Interviewer: The target is an archaeal FeS cluster biogenesis domain-containing protein: MVKVSAEAIDFIKDLLDKNEKQGYGIRIYLAGMGCSGPQFGMAFQEGAKDGDNTQQEEGFAFYYDDETKELLDESTVDYIETPSGSGLVVNNPNIKSSCGGCSGCH

The starting binder is a nanobody, numbered sequentially along its chain: QLQLVESGGGLVQAGGSLRLSCTASGSPFRMGWFRQGPGKEREFVAVIDILLDKTYYVDSVKGRFTISRDNAKNTLYLQMNSLKSEDTAVYYCAAVDTLSPEFSYWGKGTRVTVSS

A model of the two together, with the target as the first chain:
């Protein structure tokens, strides 16, 4: 399961309400793989699709496939604010920023 | 997958005005303008969050620049008034179609030159 901060829960619930997405959840998907580890996207999704894992939260659900589930292990969905706006990020405290300890970097 | 096409750049005298346009394909959640001046890093200028209906500006342009969007034409605008030589840069349209704070799609840029 992916952890989610209280701030992220509040943001998602407000976002769903503001955009009339009653009954929607958030799909977390693998957008790419970089040297810093997996990069995740998040989008609205109305209900689970075949083969989805469903993680119920307060007032919405997360949806993700088996591959994404494995990459989300011990990760946290967090809310951040920046000068150019706010959004959701996925942080994994166990992923270190390295290119295979420099032995696999080109 | 979003494609972004900017227009409206050019040469303008200090104190003048210019309006940039950016036409997007698809349905972005956030769109914005960034700029890169000579010898400088790319910096945030203005962003509109379509889902939150909120706008954000870098301090140096507040009161002078206005970001707006025409939903019917799927077009982002940047109205630039009271232009200064320090506003000289290549201006990039940017967009994202996820809930991430990072922008994933970038235009090719449009050049703005403010002469003193």
């Amino acid at each position: 399961m992916v952890k989610v901060s209280a701030e992220a829960i509040d943001f998602i619930k407000d976002l769903l309400d503001k955009n009339e997405k009653q009954g929607y959840g958030i799909r977390i998907y693998l957008a790419g793989m970089g040297c810093s580890g997996p990069q995740f996207g998040m989008a609205f999704q109305e209900g689970a699709k075949d083969g989805d894992n469903t993680q119920q939260e307060e007032g919405f659900a997360f949806y993700y496939d088996d591959e994404t589930k494995e990459l989300l292990d011990e990760s946290t969905v967090d809310y951040i604010e920046t000068p150019s706006g706010s959004g959701l990020v996925v942080n994994n405290p166990n992923i270190k920023s390295s290119c295979g300890g420099c032995s696999g970097c080109h | 997958q979003l494609q972004l096409v900017e227009s409206g750049g050019g040469l303008v005298q200090a104190g003048g005005s210019l309006r940039l346009s950016c036409t997007a394909s698809g349905s972005p959640f956030r769109m914005g303008w960034f700029r890169q001046g000579p010898g400088k890093e790319r910096e945030f200028v203005a962003v509109i969050d379509i889902l939150l209906d909120k706008t954000y500006y870098v301090d140096s342009v507040k009161g002078r620049f206005t970001i707006s969007r025409d939903n019917a034409k799927n077009t982002l605008y940047l109205q630039m008034n009271s232009l200064k030589s320090e506003d000289t840069a290549v201006y990039y349209c940017a967009a994202v179609d996820t809930l991430s704070p990072e922008f994933s799609y970038w235009g090719k840029g449009t050049r703005v030159t403010v002469s003193s």

Designer: All structures and binding effects here are computed, not measured.

Interviewer: What happens if the binder takes two swaps, threonine 98 to asparagine and phenylalanine 103 to leucine?

Designer: Predicted affinity is about the same, so the starting design remains the current lead. Thr98 only grazes target Tyr29, Gly41 and Met42, while Asn98 hydrogen-bonds to that tyrosine. Neither side chain at 103 keeps steady contact with the target.

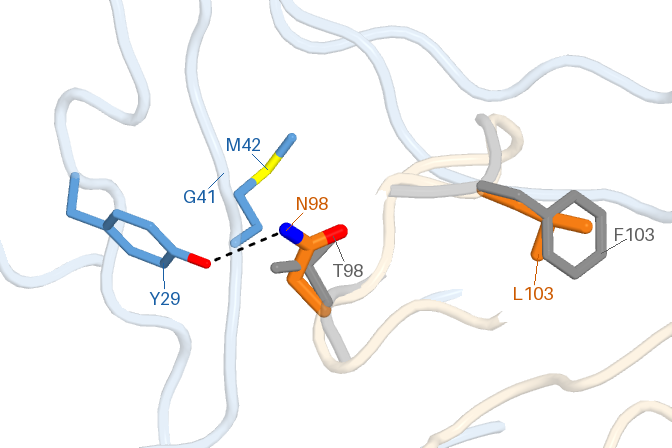
Threonine 98 to asparagine and phenylalanine 103 to leucine, with old side chains gray, new ones orange, and target Tyr29, Gly41 and Met42 blue. Each close-up shows one of several predicted models, with close polar atoms joined by dashes; the description keeps to bonds found in a majority of the models.

Interviewer: What about threonine 98 to leucine with proline 101 to valine?

Designer: Predicted affinity is far lower. Pro101 rests against target Ile80, Gly87 and Val89, and its ring may hold the binder loop in shape. This candidate has no reliable modelled pose, though, so contacts cannot show which swap does the damage.

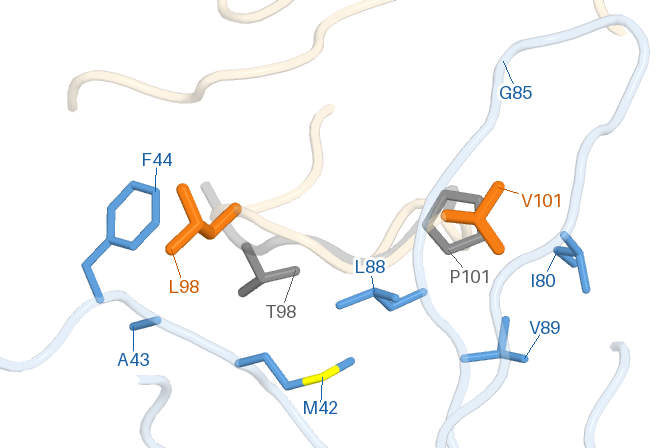
Threonine 98 to leucine and proline 101 to valine, with target Met42, Ile80 and Val89.

Interviewer: And leucine 52 to tyrosine, alongside tyrosine 56 to glycine?

Designer: That pair lowers predicted affinity. Tyr52 keeps leucine's contacts with target Phe11 and Leu15, hydrogen-bonds to their backbone and reaches Asp14 and Lys18. Gly56 gives up tyrosine's contact with target Ser84 and Gly85, which may outweigh those gains, but the swaps aren't separated.

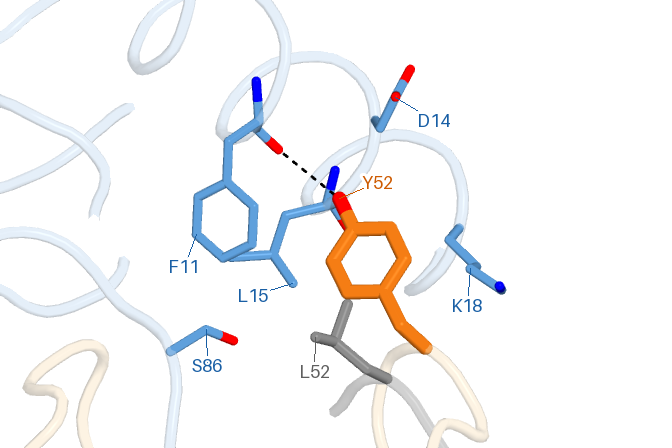
Leucine 52 to tyrosine, beside target Phe11, Asp14, Leu15 and Lys18.

Interviewer: How does leucine 51 to serine fare with leucine 52 to isoleucine?

Designer: It has lower predicted affinity than the current lead. Leu51 lies against target Leu15, Asn19 and Phe44, and Leu52 against Phe11 and Leu15. Serine may be too small and polar for that largely greasy patch, although the new pose is too uncertain to check.

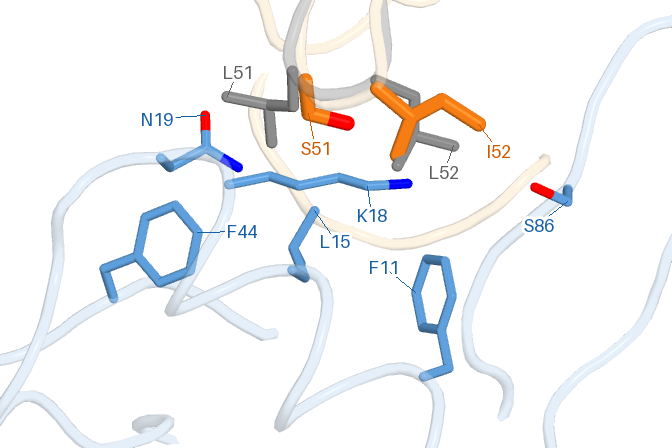
Leucine 51 to serine and leucine 52 to isoleucine, with target Phe11, Leu15, Asn19 and Phe44.

Interviewer: Suppose the swaps are leucine 51 to asparagine and proline 101 to asparagine.

Designer: Then predicted affinity is much lower, and no dependable pose emerges. Both original side chains cover nonpolar target surface, around Leu15 and Val89 respectively. Polar amides plausibly suit those patches poorly.

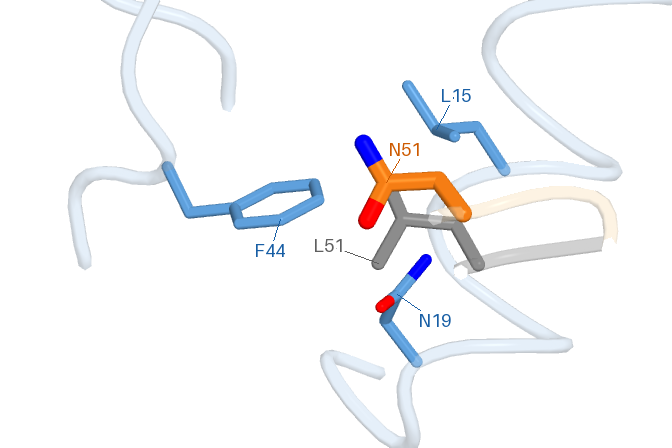
Leucine 51 to asparagine, near target Leu15, Asn19 and Phe44.

Interviewer: What comes of leucine 52 to isoleucine plus tyrosine 56 to threonine?

Designer: Predicted affinity hardly moves, and the current lead stays. Ile52 trades leucine's packing for a bond from its backbone to target Lys18, while Thr56 merely brushes target Pro83. Binder Arg30 and Val47 gain contacts along target Ser84 to Ser86, perhaps compensating for the missing tyrosine.

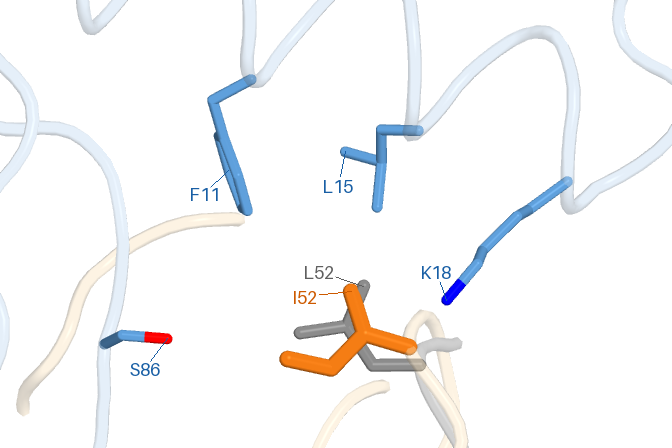
Leucine 52 to isoleucine, with target Phe11, Leu15 and Lys18.

Interviewer: What does leucine 51 to tyrosine do alone?

Designer: It lowers predicted affinity. Tyr51 meets the same target residues as leucine, Leu15, Asn19 and Phe44, and keeps its backbone bond to Asn19. Contacts even appear elsewhere, so they don't explain the preference for leucine.

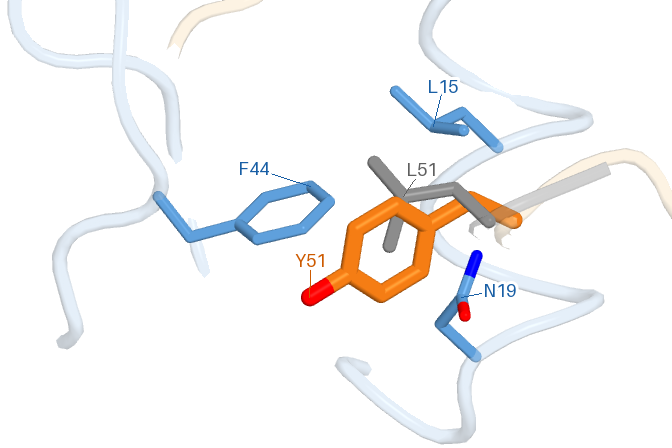
Leucine 51 to tyrosine, among target Leu15, Asn19 and Phe44.

Interviewer: And leucine 51 to glutamine with aspartate 53 to tyrosine?

Designer: Predicted affinity comes out lower. Gln51 adds a hydrogen bond to target Asn19 but loses target Phe44, possibly a poor exchange for nonpolar packing. Binder position 53 only skims target Lys18 with either side chain.

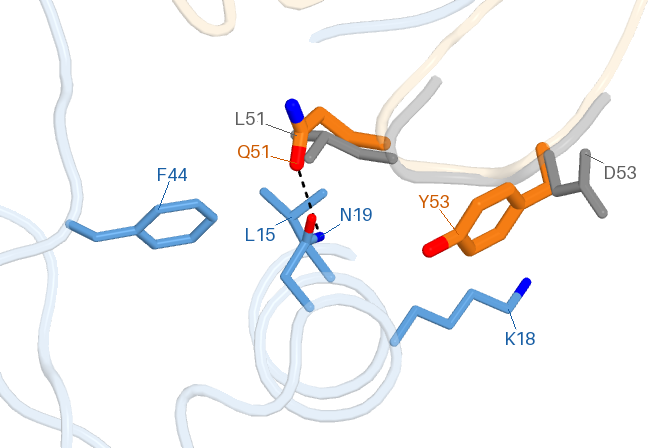
Leucine 51 to glutamine and aspartate 53 to tyrosine, with target Lys18, Asn19 and Phe44.

Interviewer: How about leucine 52 to glutamine and threonine 98 to aspartate?

Designer: Predicted affinity is higher, making this candidate the current lead. Gln52 leaves target Phe11 and Leu15 to hydrogen-bond with Ser86, and Asp98 turns a glancing contact with target Tyr29 into a hydrogen bond. Binder Leu99 loses touch with target Leu15. The new bonds may help, but Asn98 also bonded to that tyrosine without a net gain, and neither swap can take sole credit.

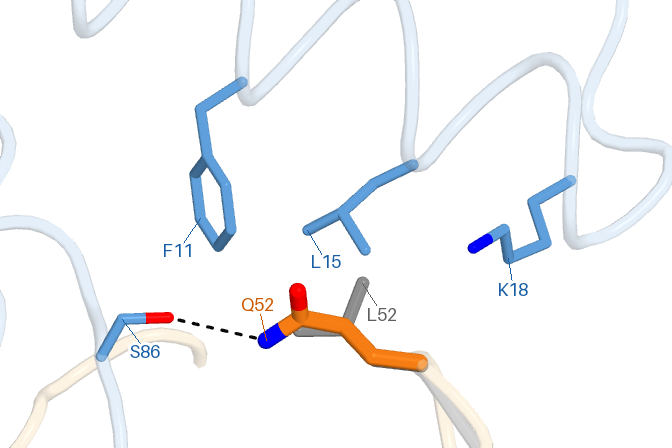
Leucine 52 to glutamine, with target Phe11, Leu15 and Ser86.

Interviewer: On that background, what do tyrosine 56 to threonine and leucine 99 to tyrosine give?

Designer: Far lower predicted affinity, with no trustworthy pose. Leu99 nestles against target Met42 and Leu88 and pairs its backbone with theirs. Since Thr56 was tolerated in an earlier pair, suspicion falls on the bulky tyrosine at 99.

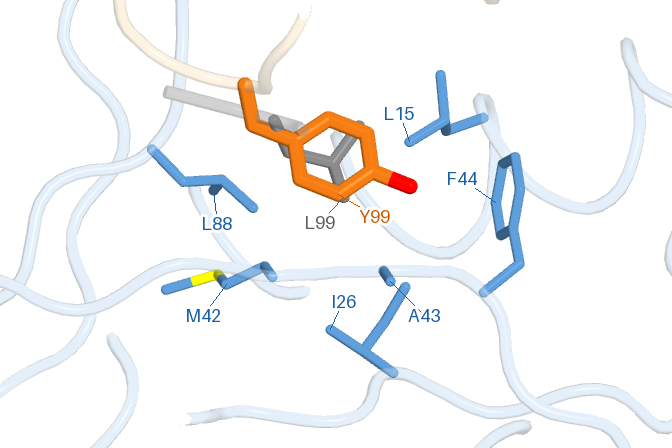
Leucine 99 to tyrosine, with target Met42, Phe44 and Leu88.

Interviewer: What about valine 47 to histidine with glutamine 52 to isoleucine?

Designer: This candidate's predicted affinity is lower. Where valine scarcely reached the target, His47 bonds to the backbone of target Pro83 and touches Gly85. Binder Tyr56 leaves target Ser84 and Gly85 for Glu81, which also forms a salt bridge with binder Lys54. Ile52 loses the bond to target Ser86, and the new contacts apparently don't repay the losses.

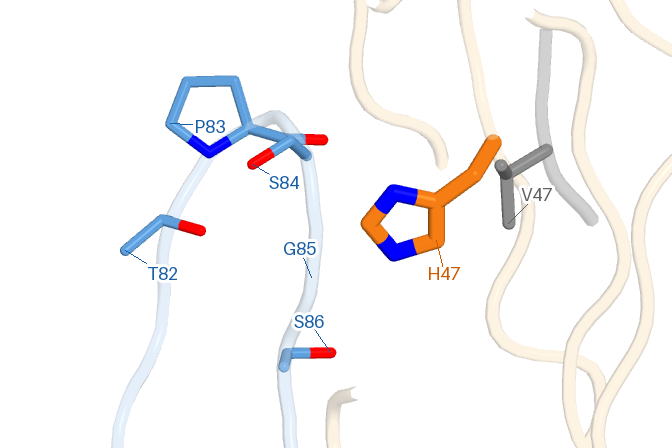
Valine 47 to histidine, beside target Pro83, Ser84 and Gly85.

Interviewer: And valine 47 to tyrosine by itself?

Designer: Predicted affinity is essentially unchanged, so valine stays. Tyr47 settles against target Ser84 and Gly85 while binder Tyr56 loses those same contacts. One ring seems simply to replace the other.

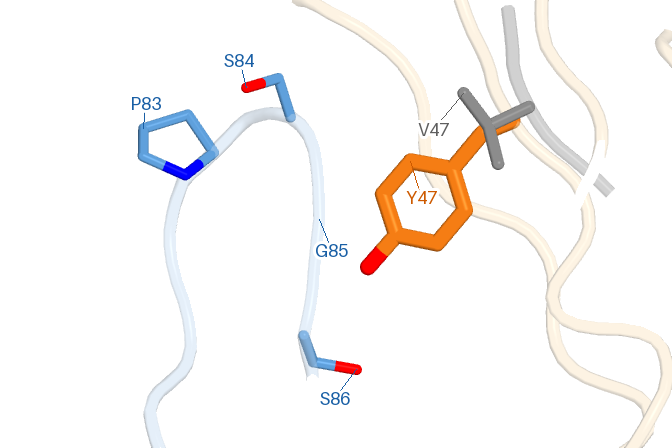
Valine 47 to tyrosine, along the target stretch from Pro83 to Ser86.

Interviewer: What follows from valine 47 to glutamine and leucine 99 to phenylalanine?

Designer: Lower predicted affinity. Gln47 bonds to the backbone of target Pro83. Phe99 spreads onto target Leu15, Ile26, Ala43 and Phe44 but loses the backbone pairing with Met42, while binder Gln52 and Tyr56 lose their holds on target Ser84 to Ser86. The extra bulk may unseat the surrounding interface.

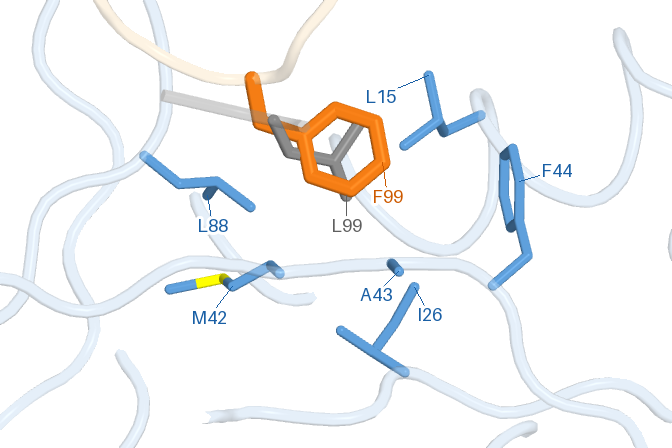
Leucine 99 to phenylalanine, among target Leu15, Ile26, Met42 and Leu88.

Interviewer: How do arginine 30 to lysine and serine 100 to arginine fare?

Designer: Together they give higher predicted affinity, and both join the current lead. Lys30 bonds to the target backbone at Ser86, where arginine bonded at Ser84. Ser100 only brushed target Gly87 and Leu88, whereas the longer Arg100 lies against target Gly41. Either change could be responsible.

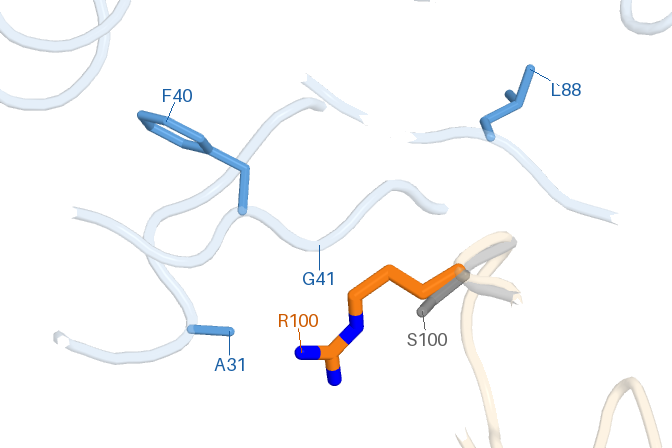
Serine 100 to arginine, with target Ala31, Phe40, Gly41 and Leu88.

Interviewer: What if leucine 99 to tyrosine is the only swap?

Designer: Predicted affinity is much lower. Tyr99 keeps the backbone bond to target Met42 but loses the one to Leu88, and its packing shifts to target Phe11, Leu15 and Gly87. Binder Pro101 also loses target Gly87. As with phenylalanine, a ring here appears to disturb the backbone pairing.

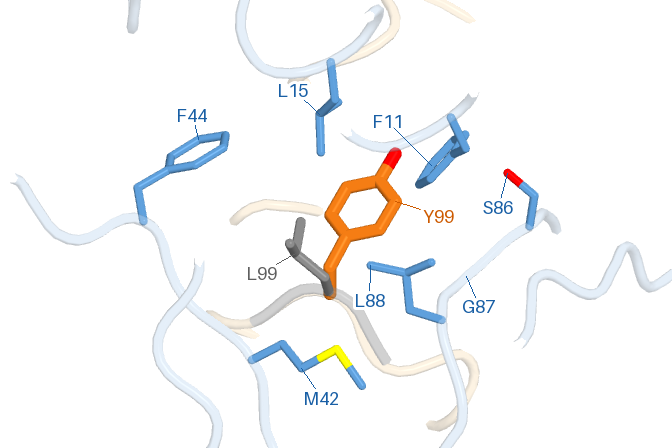
Leucine 99 to tyrosine, with target Phe11, Leu15, Met42, Gly87 and Leu88.

Interviewer: And glutamine 52 to methionine with proline 101 to valine?

Designer: Those swaps leave predicted affinity lower. Met52 touches target Leu15 and Lys18, giving up glutamine's bond to Ser86 and the Phe11 contact it has in the current lead. Val101 gains a backbone bond to target Leu88 but loses Ile80 and Val89. Either loss could matter.

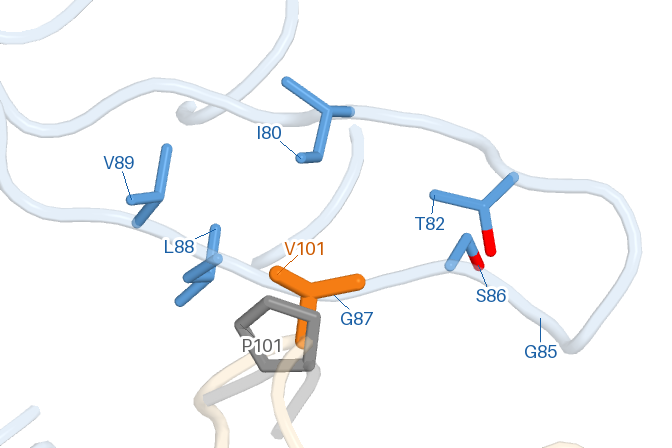
Proline 101 to valine, with target Ile80, Gly87, Leu88 and Val89.

Interviewer: What about two reversions, glutamine 52 to leucine and arginine 100 to serine?

Designer: Predicted affinity is lower than the current lead's. Leu52 regains target Leu15 but cannot make glutamine's bond to Ser86, and Ser100 no longer reaches target Gly41. Binder Leu99 also slips off target Phe44. This suggests that at least one of Gln52 and Arg100 contributes.

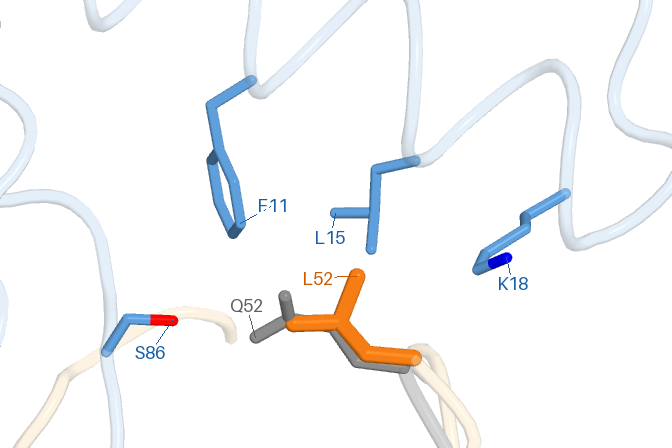
Glutamine 52 to leucine, near target Phe11, Leu15 and Ser86.

Interviewer: Suppose it is glutamine 52 to serine and arginine 100 to tryptophan.

Designer: That gives far lower predicted affinity. Serine may be too short to reach target Ser86, and tryptophan too broad for the space by target Gly41. Without a reliable pose, both ideas remain guesses.

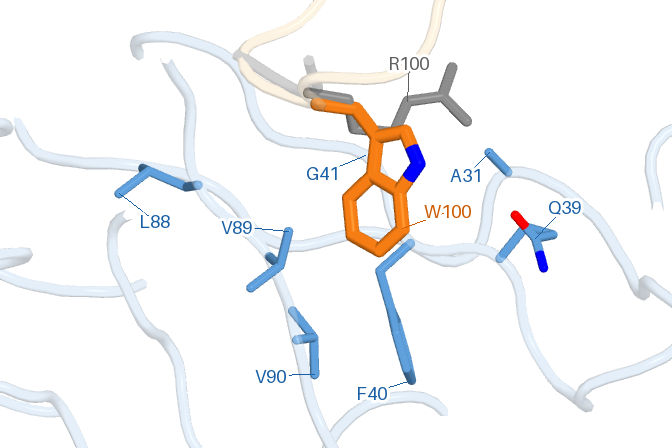
Arginine 100 to tryptophan, with target Phe40, Gly41 and Leu88.

Interviewer: What does the binder's phenylalanine 29 to tyrosine do?

Designer: Predicted affinity is higher, and this candidate becomes the current lead. The ring still lies against target Phe44, now also touches Ala43, and gains a hydrogen bond to the backbone of target Phe44. Binder Leu99 loses its contact with that residue. The added hydroxyl probably anchors a ring that already fits.

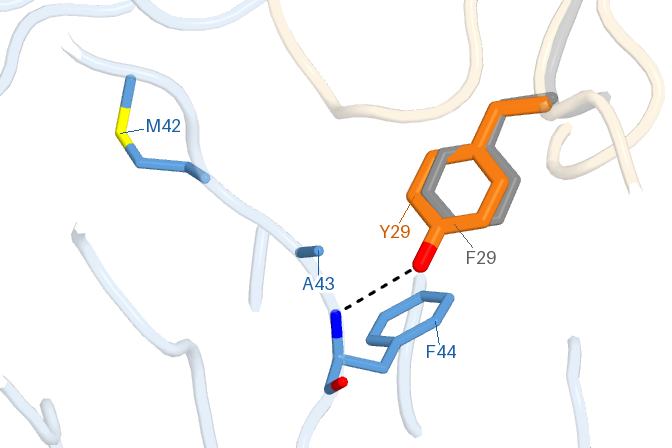
Binder phenylalanine 29 to tyrosine, beside target Met42, Ala43 and Phe44.

Interviewer: Which design comes out best overall?

Designer: That one, with predicted affinity far higher than at the start. It carries phenylalanine 29 to tyrosine, arginine 30 to lysine, leucine 52 to glutamine, threonine 98 to aspartate and serine 100 to arginine.

Its sequence is: QLQLVESGGGLVQAGGSLRLSCTASGSPYKMGWFRQGPGKEREFVAVIDILQDKTYYVDSVKGRFTISRDNAKNTLYLQMNSLKSEDTAVYYCAAVDDLRPEFSYWGKGTRVTVSS

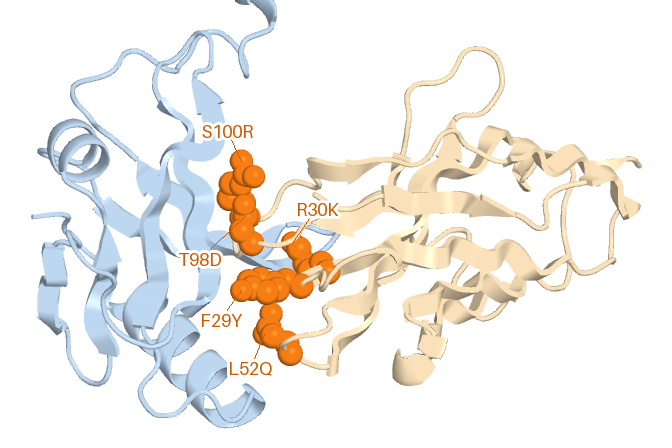
The whole final complex, with the target pale blue, the binder pale orange and side chains that differ from the start as orange spheres.

Interviewer: So what does this target want from a binder?

Designer: The predictions favor a core of modestly sized nonpolar side chains. Binder Leu51 covers target Leu15 and Phe44, binder Leu99 pairs its backbone with target Met42 and Leu88, and binder Pro101 sits against target Ile80, Gly87 and Val89. The binder's own Phe44 and Tyr56 supply aromatic cover for target Pro83 to Gly85.

Around that core, they favor side chains placed to hydrogen-bond: binder Tyr29 to the backbone of target Phe44, binder Lys30 and Gln52 to target Ser86, and binder Asp98 to target Tyr29. A long arginine at 100 reaches target Gly41. Of these, only the tyrosine's benefit is isolated.

They disfavor aromatic rings at binder positions 51 and 99. Candidates with polar replacements at 51, or without proline at 101, also have lower predicted affinity, though each carries another swap. Extra contacts alone are a poor guide, especially when they displace existing ones.